# Substitutions in a nanobody against a Naegleria cystatin domain protein

The target is a cystatin domain-containing protein from Naegleria, or possibly one domain of it: MKPGSIGNEKQADEEVKQVIEAVKGEVEQKLGKTLQKYEPLKYATQVVAGTNYFVKVDTGDDIVHLRIYVHFSGSKQLHGVKTGETATSPIQHF

The starting binder is a nanobody (VHH) of 124 residues: QVQLQESGGGLVQPGGSLRLSCAASGRIDSTDAMGWFRQAPGKGREFVASIYWADGSTDYTDSVKGRFTISRDNAKNTMYLQMNNLKPEDTATYYCARRSYYYDSSTGRPKLHWGQGTQVTVSS

The predicted pose of the binder on its target:
Amino acid sequence: MKPGSIGNEKQADEEVKQVIEAVKGEVEQKLGKTLQKYEPLKYATQVVAGTNYFVKVDTGDDIVHLRIYVHFSGSKQLHGVKTGETATSPIQHF
Amino acid sequence: QVQLQESGGGLVQPGGSLRLSCAASGRIDSTDAMGWFRQAPGKGREFVASIYWADGSTDYTDSVKGRFTISRDNAKNTMYLQMNNLKPEDTATYYCARRSYYYDSSTGRPKLHWGQGTQVTVSS
Repeated sequence: MKPGSIGNEKQADEEVKQVIEAVKGEVEQKLGKTLQKYEPLKYATQVVAGTNYFVKVDTGDDIVHLRIYVHFSGSKQLHGVKTGETATSPIQHF
Repeated sequence: QVQLQESGGGLVQPGGSLRLSCAASGRIDSTDAMGWFRQAPGKGREFVASIYWADGSTDYTDSVKGRFTISRDNAKNTMYLQMNNLKPEDTATYYCARRSYYYDSSTGRPKLHWGQGTQVTVSS
């Protein structure tokens, strides 16, 4: 696998649920609202110095894509949010 | 299974220096990240420094920035930690770690393979 390549899409699992939960507050802050629904649908990873998670999340009102950096230490940081996606939008680098 | 062996620990006076080494028993892939954690008695294991094998990019915990330097030798499958201006607060067992691709949901962090540890003691 080439360094920095985004991997194949995977179904949401316990791993990504923990990753997105760690940044839920940052997501709500960026979206300007409290989320009642926050369900990951699919995700892909990109191996860099840490790991970037690109996660398709159903918020009830919208489908968003999150970019979350997981550092070697285990800390998790929200690095980006794409709004206005659809259930079928492919996960792409952003 | 790649094994990790630390060396270079010891007793040093405040202000002194040590260089830790972490030798891997097998090839380290370009997509790997490696790093150092430390654990003082009665405390949790804390992140110190990491290096991405592909491009050599590094990261450090704030308390060691400017004093510690992580580096690698690709040919030797070896990572180093140069520790300068050591302080009593740096006293700990230092562990080498290598990131796998997988997340460990039970710990909430990347799945790491650990070395055995090497003791660093900074005392007058």

The site includes the target's N-terminal stretch from Met1 to Lys10, the helix residue Glu15, strands and a loop from Tyr43 to Tyr53, and the segment from His71 to Ser73. The binder faces it with its three variable loops (CDR1, CDR2 and CDR3) and part of its framework. Numbering is sequential along each chain and follows no antibody scheme.

All structures and outcomes here are computed predictions, plausible but untested by experiment.

## Arg109 to Ser

What happens when Arg109 in the binder's CDR3 becomes serine?

Arg109 to Ser is predicted to improve binding. The arginine only grazes target Ser73 and Gly74, whereas the serine hydrogen bonds to target Lys10 and Glu15. A small, neutral hydroxyl group probably suits this oppositely charged pair better than a long, positive side chain. The substitution is carried forward.

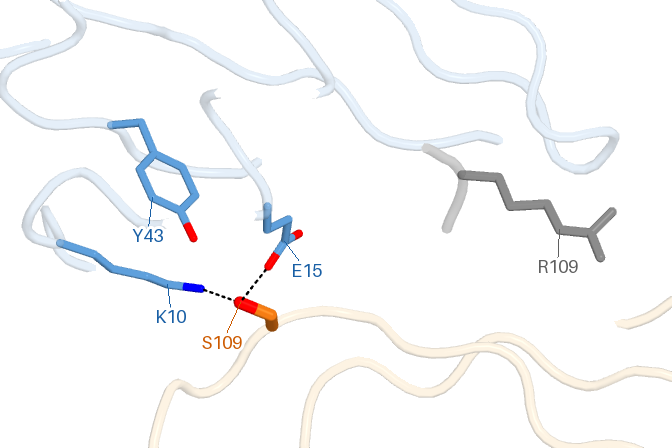
Arg109 to Ser, with the old side chain (gray) overlaid on the pose of the new one (orange), near target Lys10, Glu15 and Tyr43 (blue). These views use one predicted model apiece and draw its polar contacts as dashes; the discussion ignores those that don't recur across predictions.

## Ser57 to Val

How does valine fare in place of Ser57 in CDR2?

Ser57 to Val is predicted to bind far worse and is dropped. The serine makes only marginal contact with target Ala49, yet the variant cannot be placed reliably on the target. So faint a contact does not explain the loss.

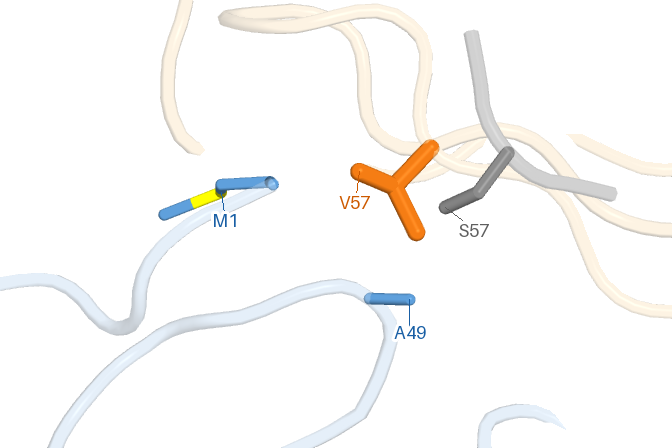
Ser57 to Val, near target Met1 and Ala49.

## Tyr52 to Asn

What if Tyr52 in CDR2 becomes asparagine?

Tyr52 to Asn brings a large predicted loss, so tyrosine stays. Its ring rests against target Val48 and Ala49, while the variant has no dependable binding pose. A short, polar amide is probably a poor cover for this nonpolar loop.

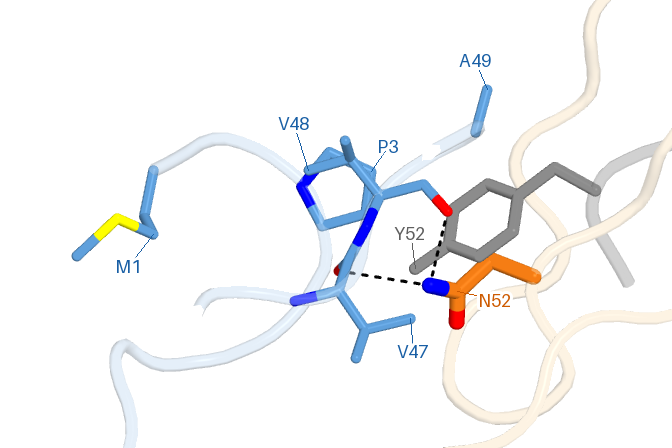
Tyr52 to Asn, near target Pro3, Val47, Val48 and Ala49.

## Arg99 to Thr

What does threonine do in place of Arg99 in CDR3?

Arg99 to Thr is expected to hurt badly and is not kept. The arginine hydrogen bonds to the backbone of target Val48, Ala49 and Gly50 and lies against target Phe72, tying two loops of the site together. Threonine is probably too short to do the same, and the variant's placement is uncertain.

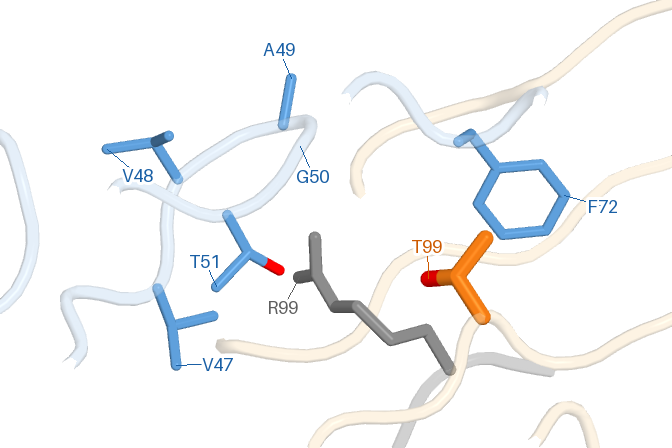
Arg99 to Thr, overlaid on the earlier pose, with target Val48, Ala49, Gly50 and Phe72.

## Asp59 to Ile

How does the design respond to isoleucine at Asp59 in CDR2?

Asp59 to Ile is predicted to impair binding severely and is discarded. The aspartate hydrogen bonds to target His71, which a hydrocarbon side chain cannot do. Losing that polar partner may be part of why no convincing complex emerges.

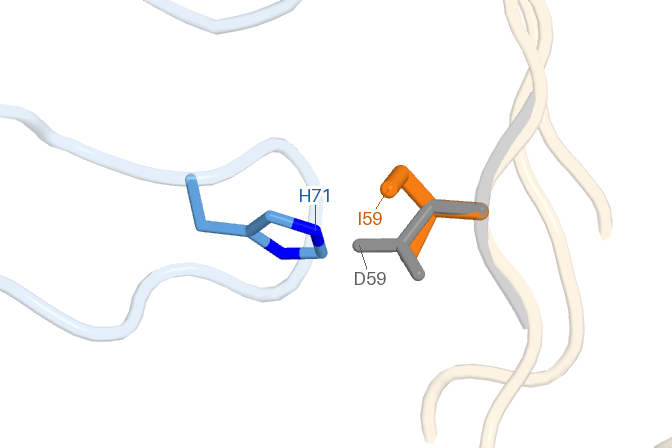
Asp59 to Ile, overlaid on the earlier pose, with target His71.

## Tyr52 to Lys

What follows when the binder's Tyr52 becomes lysine?

Tyr52 to Lys is predicted to diminish binding sharply, leaving the best design so far unchanged. Tyrosine covers target Val48 and Ala49, but the lysine variant finds no clear seat on the target. Lysine has length, yet its flexible chain and charged tip likely make a poor replacement for a flat ring on a hydrophobic surface.

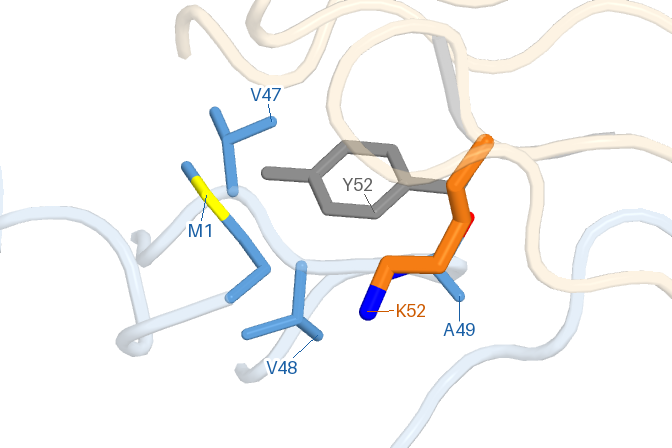
Tyr52 to Lys, overlaid on the earlier pose, with target Val47, Val48 and Ala49.

## Tyr52 to Phe

How does phenylalanine fare in place of the binder's Tyr52?

Tyr52 to Phe is predicted to bind better. The ring keeps its contact with target Val48 and Ala49 and now also meets target Pro3 and Val47. Taken with the asparagine and lysine variants, this suggests that the patch favors an aromatic ring, which settles more snugly without a polar hydroxyl. Phe52 joins Ser109 in the best design so far.

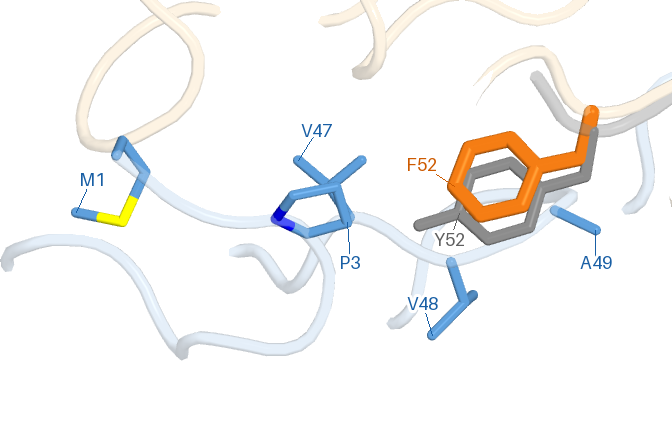
Tyr52 to Phe, near target Pro3, Val47, Val48 and Ala49.

## Ala33 to Leu

What if Ala33 in CDR1 becomes leucine?

Ala33 to Leu gives a large predicted loss and is set aside. The alanine's methyl group sits against target Phe72, and with leucine there is no trustworthy pose. Both side chains are nonpolar, so the likely problem is bulk, since other binder residues already surround that ring.

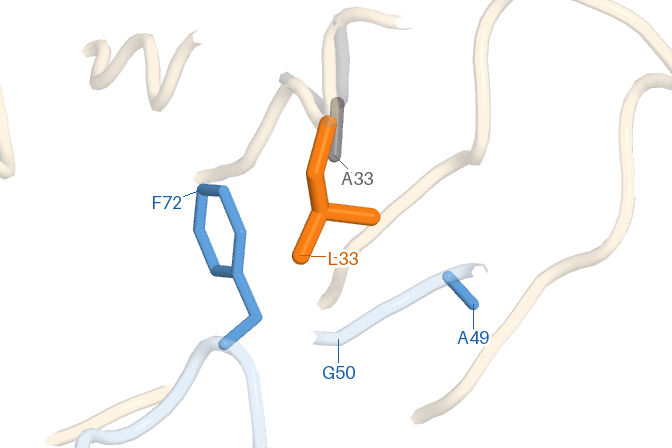
Ala33 to Leu, overlaid on the earlier pose, with target Ala49, Gly50 and Phe72.

## Asp59 to Asn

What does asparagine do in place of the binder's Asp59?

Asp59 to Asn is predicted to bind much worse, so aspartate remains. The aspartate hydrogen bonds to target His71, while the variant's position on the target is unresolved. Asparagine is about the same size and can also form hydrogen bonds, which suggests that the negative charge matters here.

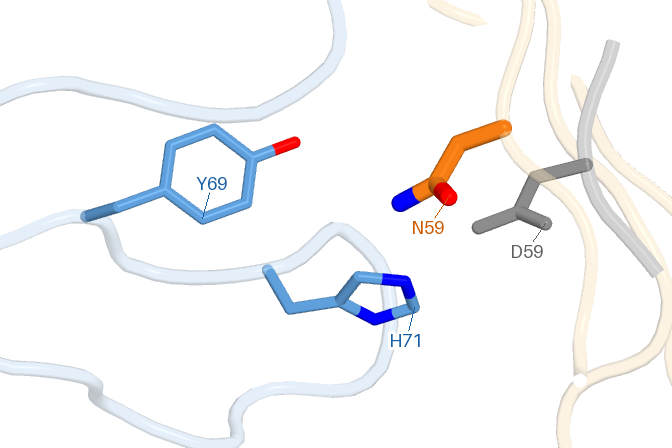
Asp59 to Asn, near target Tyr69 and His71.

## Ala97 to Pro

What happens when Ala97, at the base of CDR3, becomes proline?

Ala97 to Pro is expected to hurt greatly and is dropped. The alanine touches target Phe72, and the variant yields no reliable complex. Proline restricts the backbone and removes its amide hydrogen, which may distort the pocket around that ring.

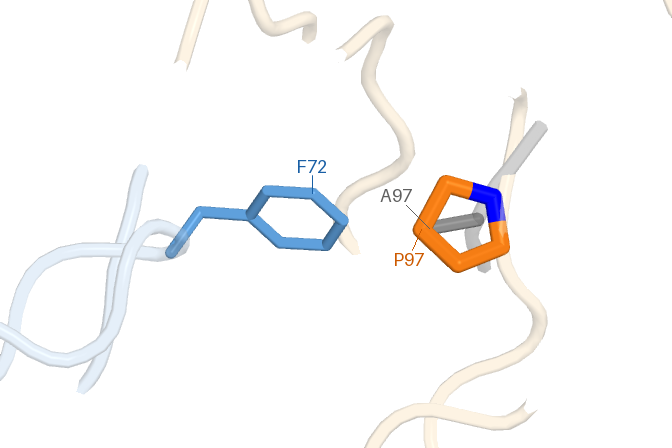
Ala97 to Pro, near target Phe72.

## Thr31 to Phe

How does the design respond to phenylalanine at Thr31 in CDR1?

Thr31 to Phe is predicted to impair binding strongly and is not kept. Threonine contacts target Pro3 and Val47, whereas phenylalanine contacts target Pro3 and Gly4. Elsewhere, binder Ala54 parts from target Pro3, and binder Tyr101 loses its hydrogen bond to target Thr51. The larger ring seems to fit only at its neighbors' expense.

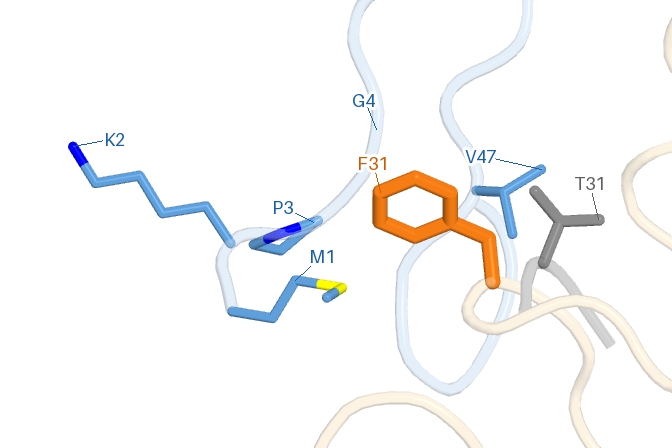
Thr31 to Phe, near target Pro3, Gly4 and Val47.

## Ala33 to Tyr

What follows when the binder's Ala33 becomes tyrosine?

Ala33 to Tyr is predicted to bind far worse, so alanine stays. A tyrosine could in principle stack on target Phe72, which the alanine touches, but no credible pose results. As with leucine, the likeliest reading is that there is too little room.

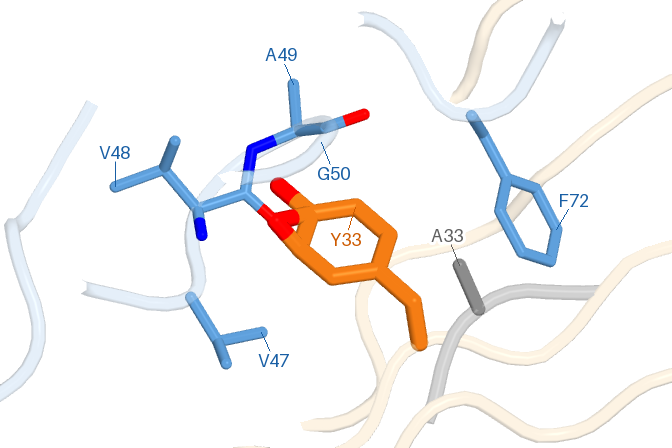
Ala33 to Tyr, near target Val47 to Gly50 and Phe72.

## Asp59 to Glu

What if the binder's Asp59 becomes glutamate?

Asp59 to Glu brings a steep predicted loss and is discarded. Glutamate keeps the hydrogen bond to target His71 and also leans against it, but the binder shifts. Binder Tyr103 gains contact with target Glu15 and Gln18, including a hydrogen bond to the latter. Meanwhile binder Thr31 and Tyr101 leave target Val47, and Tyr101 no longer hydrogen bonds to target Thr51. With the isoleucine and asparagine variants, this suggests that the position needs both aspartate's charge and its short reach.

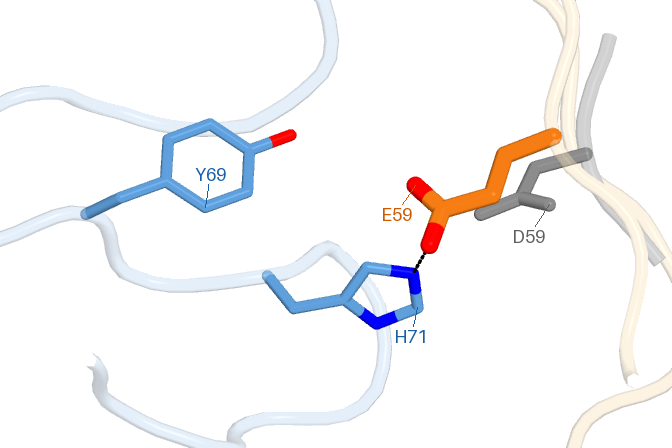
Asp59 to Glu, near target Tyr69 and His71.

## Ser50 to Thr

How does threonine fare in place of Ser50 in CDR2?

Ser50 to Thr is predicted to diminish binding greatly and is set aside. Either residue contacts target Phe72, but in the variant binder Thr31 loses touch with target Val47. Hydrogen bonds also disappear between binder Tyr101 and target Thr51, and between the backbone of binder Thr107 and target Lys10. An extra methyl group in a tight pocket may be enough to disturb distant contacts.

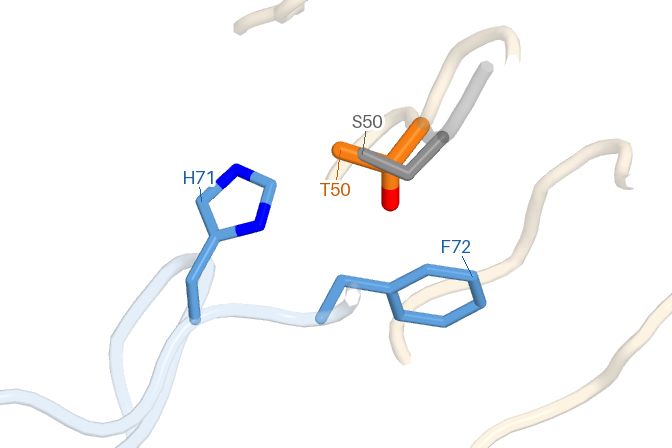
Ser50 to Thr, near target His71 and Phe72.

## Met34 to Lys

What does lysine do in place of Met34 in CDR1?

Met34 to Lys is expected to hurt severely, so methionine remains. Both side chains are at the edge of contact with target Phe72, so the interface offers no explanation. This position usually points into a nanobody's core, where a charge could unsettle the fold.

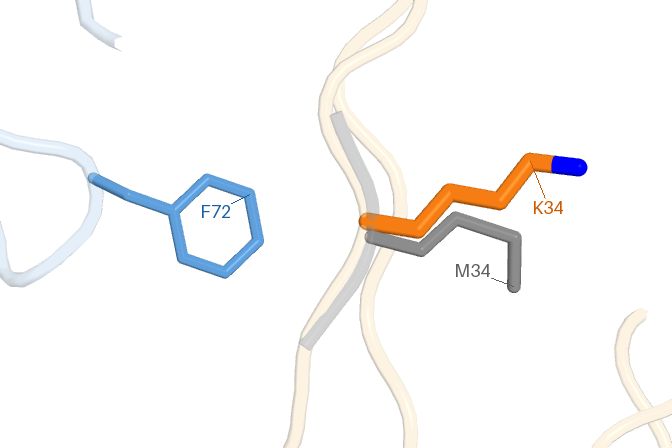
Met34 to Lys, near target Phe72.

## Arg99 to Phe

What happens when the binder's Arg99 becomes phenylalanine?

Arg99 to Phe is predicted to bind much worse and is dropped. The variant has no well-defined pose. A ring might replace arginine's contact with target Phe72, but it cannot donate hydrogen bonds to the backbone of target Val48, Ala49 and Gly50. Together with the threonine variant, this points to a need for both length and hydrogen bond donors.

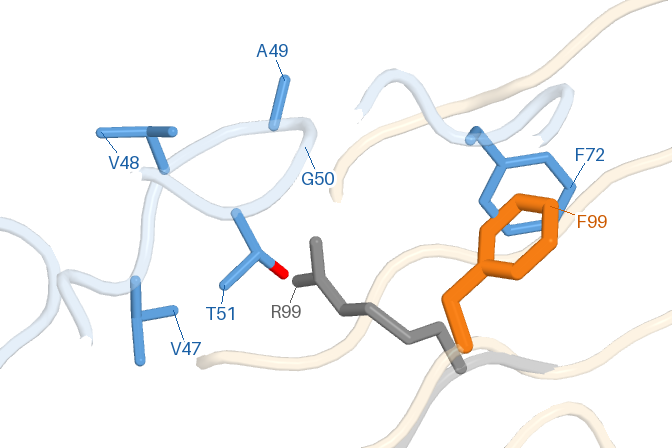
Arg99 to Phe, overlaid on the earlier pose, with target Val48, Ala49, Gly50 and Phe72.

## Ser106 to Gly

How does the design respond to glycine at Ser106 in CDR3?

Ser106 to Gly is predicted to boost binding and is kept. Either residue forms a backbone-to-backbone hydrogen bond with target Asn8, so the differences lie elsewhere. Binder Tyr101 gains a hydrogen bond to the backbone of target Gly50, binder Asp104 meets target Lys10, and the backbone of binder Gly108 hydrogen bonds to target Thr45. The backbone of binder Thr107 gives up its bond to target Lys10. Glycine's flexibility probably lets the loop follow the target's surface more closely.

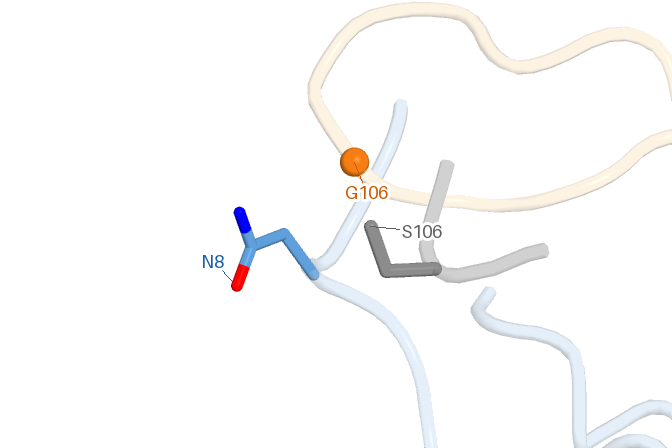
Ser106 to Gly, with the old binder overlaid on the new pose, near target Asn8.

## The overall best design

The best design combines Tyr52 to Phe, Ser106 to Gly and Arg109 to Ser. It is predicted to bind far better than the starting design, and its interface is modelled with confidence.

Its sequence is: QVQLQESGGGLVQPGGSLRLSCAASGRIDSTDAMGWFRQAPGKGREFVASIFWADGSTDYTDSVKGRFTISRDNAKNTMYLQMNNLKPEDTATYYCARRSYYYDSGTGSPKLHWGQGTQVTVSS

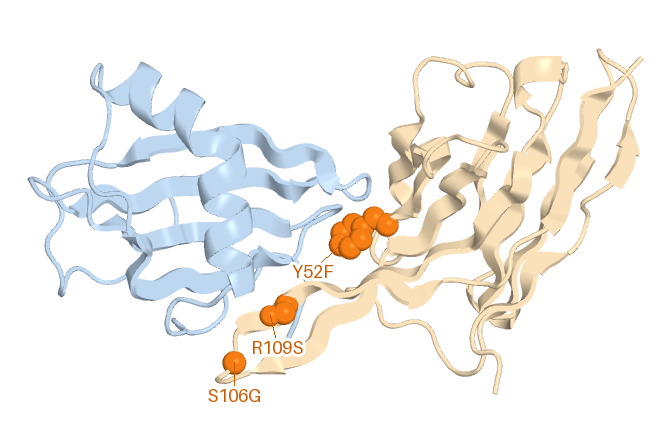
The whole final complex, with the target pale blue, the binder pale orange and the side chains that differ from the start as orange spheres.

## What this target wants from a binder

The predictions favor a close-fitting pocket for target Phe72, lined by binder Ala33, Phe37, Phe47, Ser50, Ala97, Arg99 and Leu112, with positions 33, 50 and 97 kept small. Beside it, they favor arginine at binder position 99 to reach the backbone of target Val48 to Gly50, and aspartate at 59 to pair with target His71. The nonpolar patch at target Val47 to Ala49 is best served by phenylalanine at binder position 52, with the compact Thr31 nearby.

In CDR3, the predictions favor glycine at 106 and a small polar residue at 109, facing target Glu15. They also favor preserving the hydrogen bond from binder Tyr101 to target Thr51, which several poorer variants lose.

The binder changes to avoid, by these predictions, are added bulk at 31, 33 or 50, asparagine or lysine at 52, proline at 97, lysine at 34 and valine at 57. Even conservative substitutions at Ser50 and Asp59 carry large predicted losses, so chemical similarity alone is a poor guide on this surface.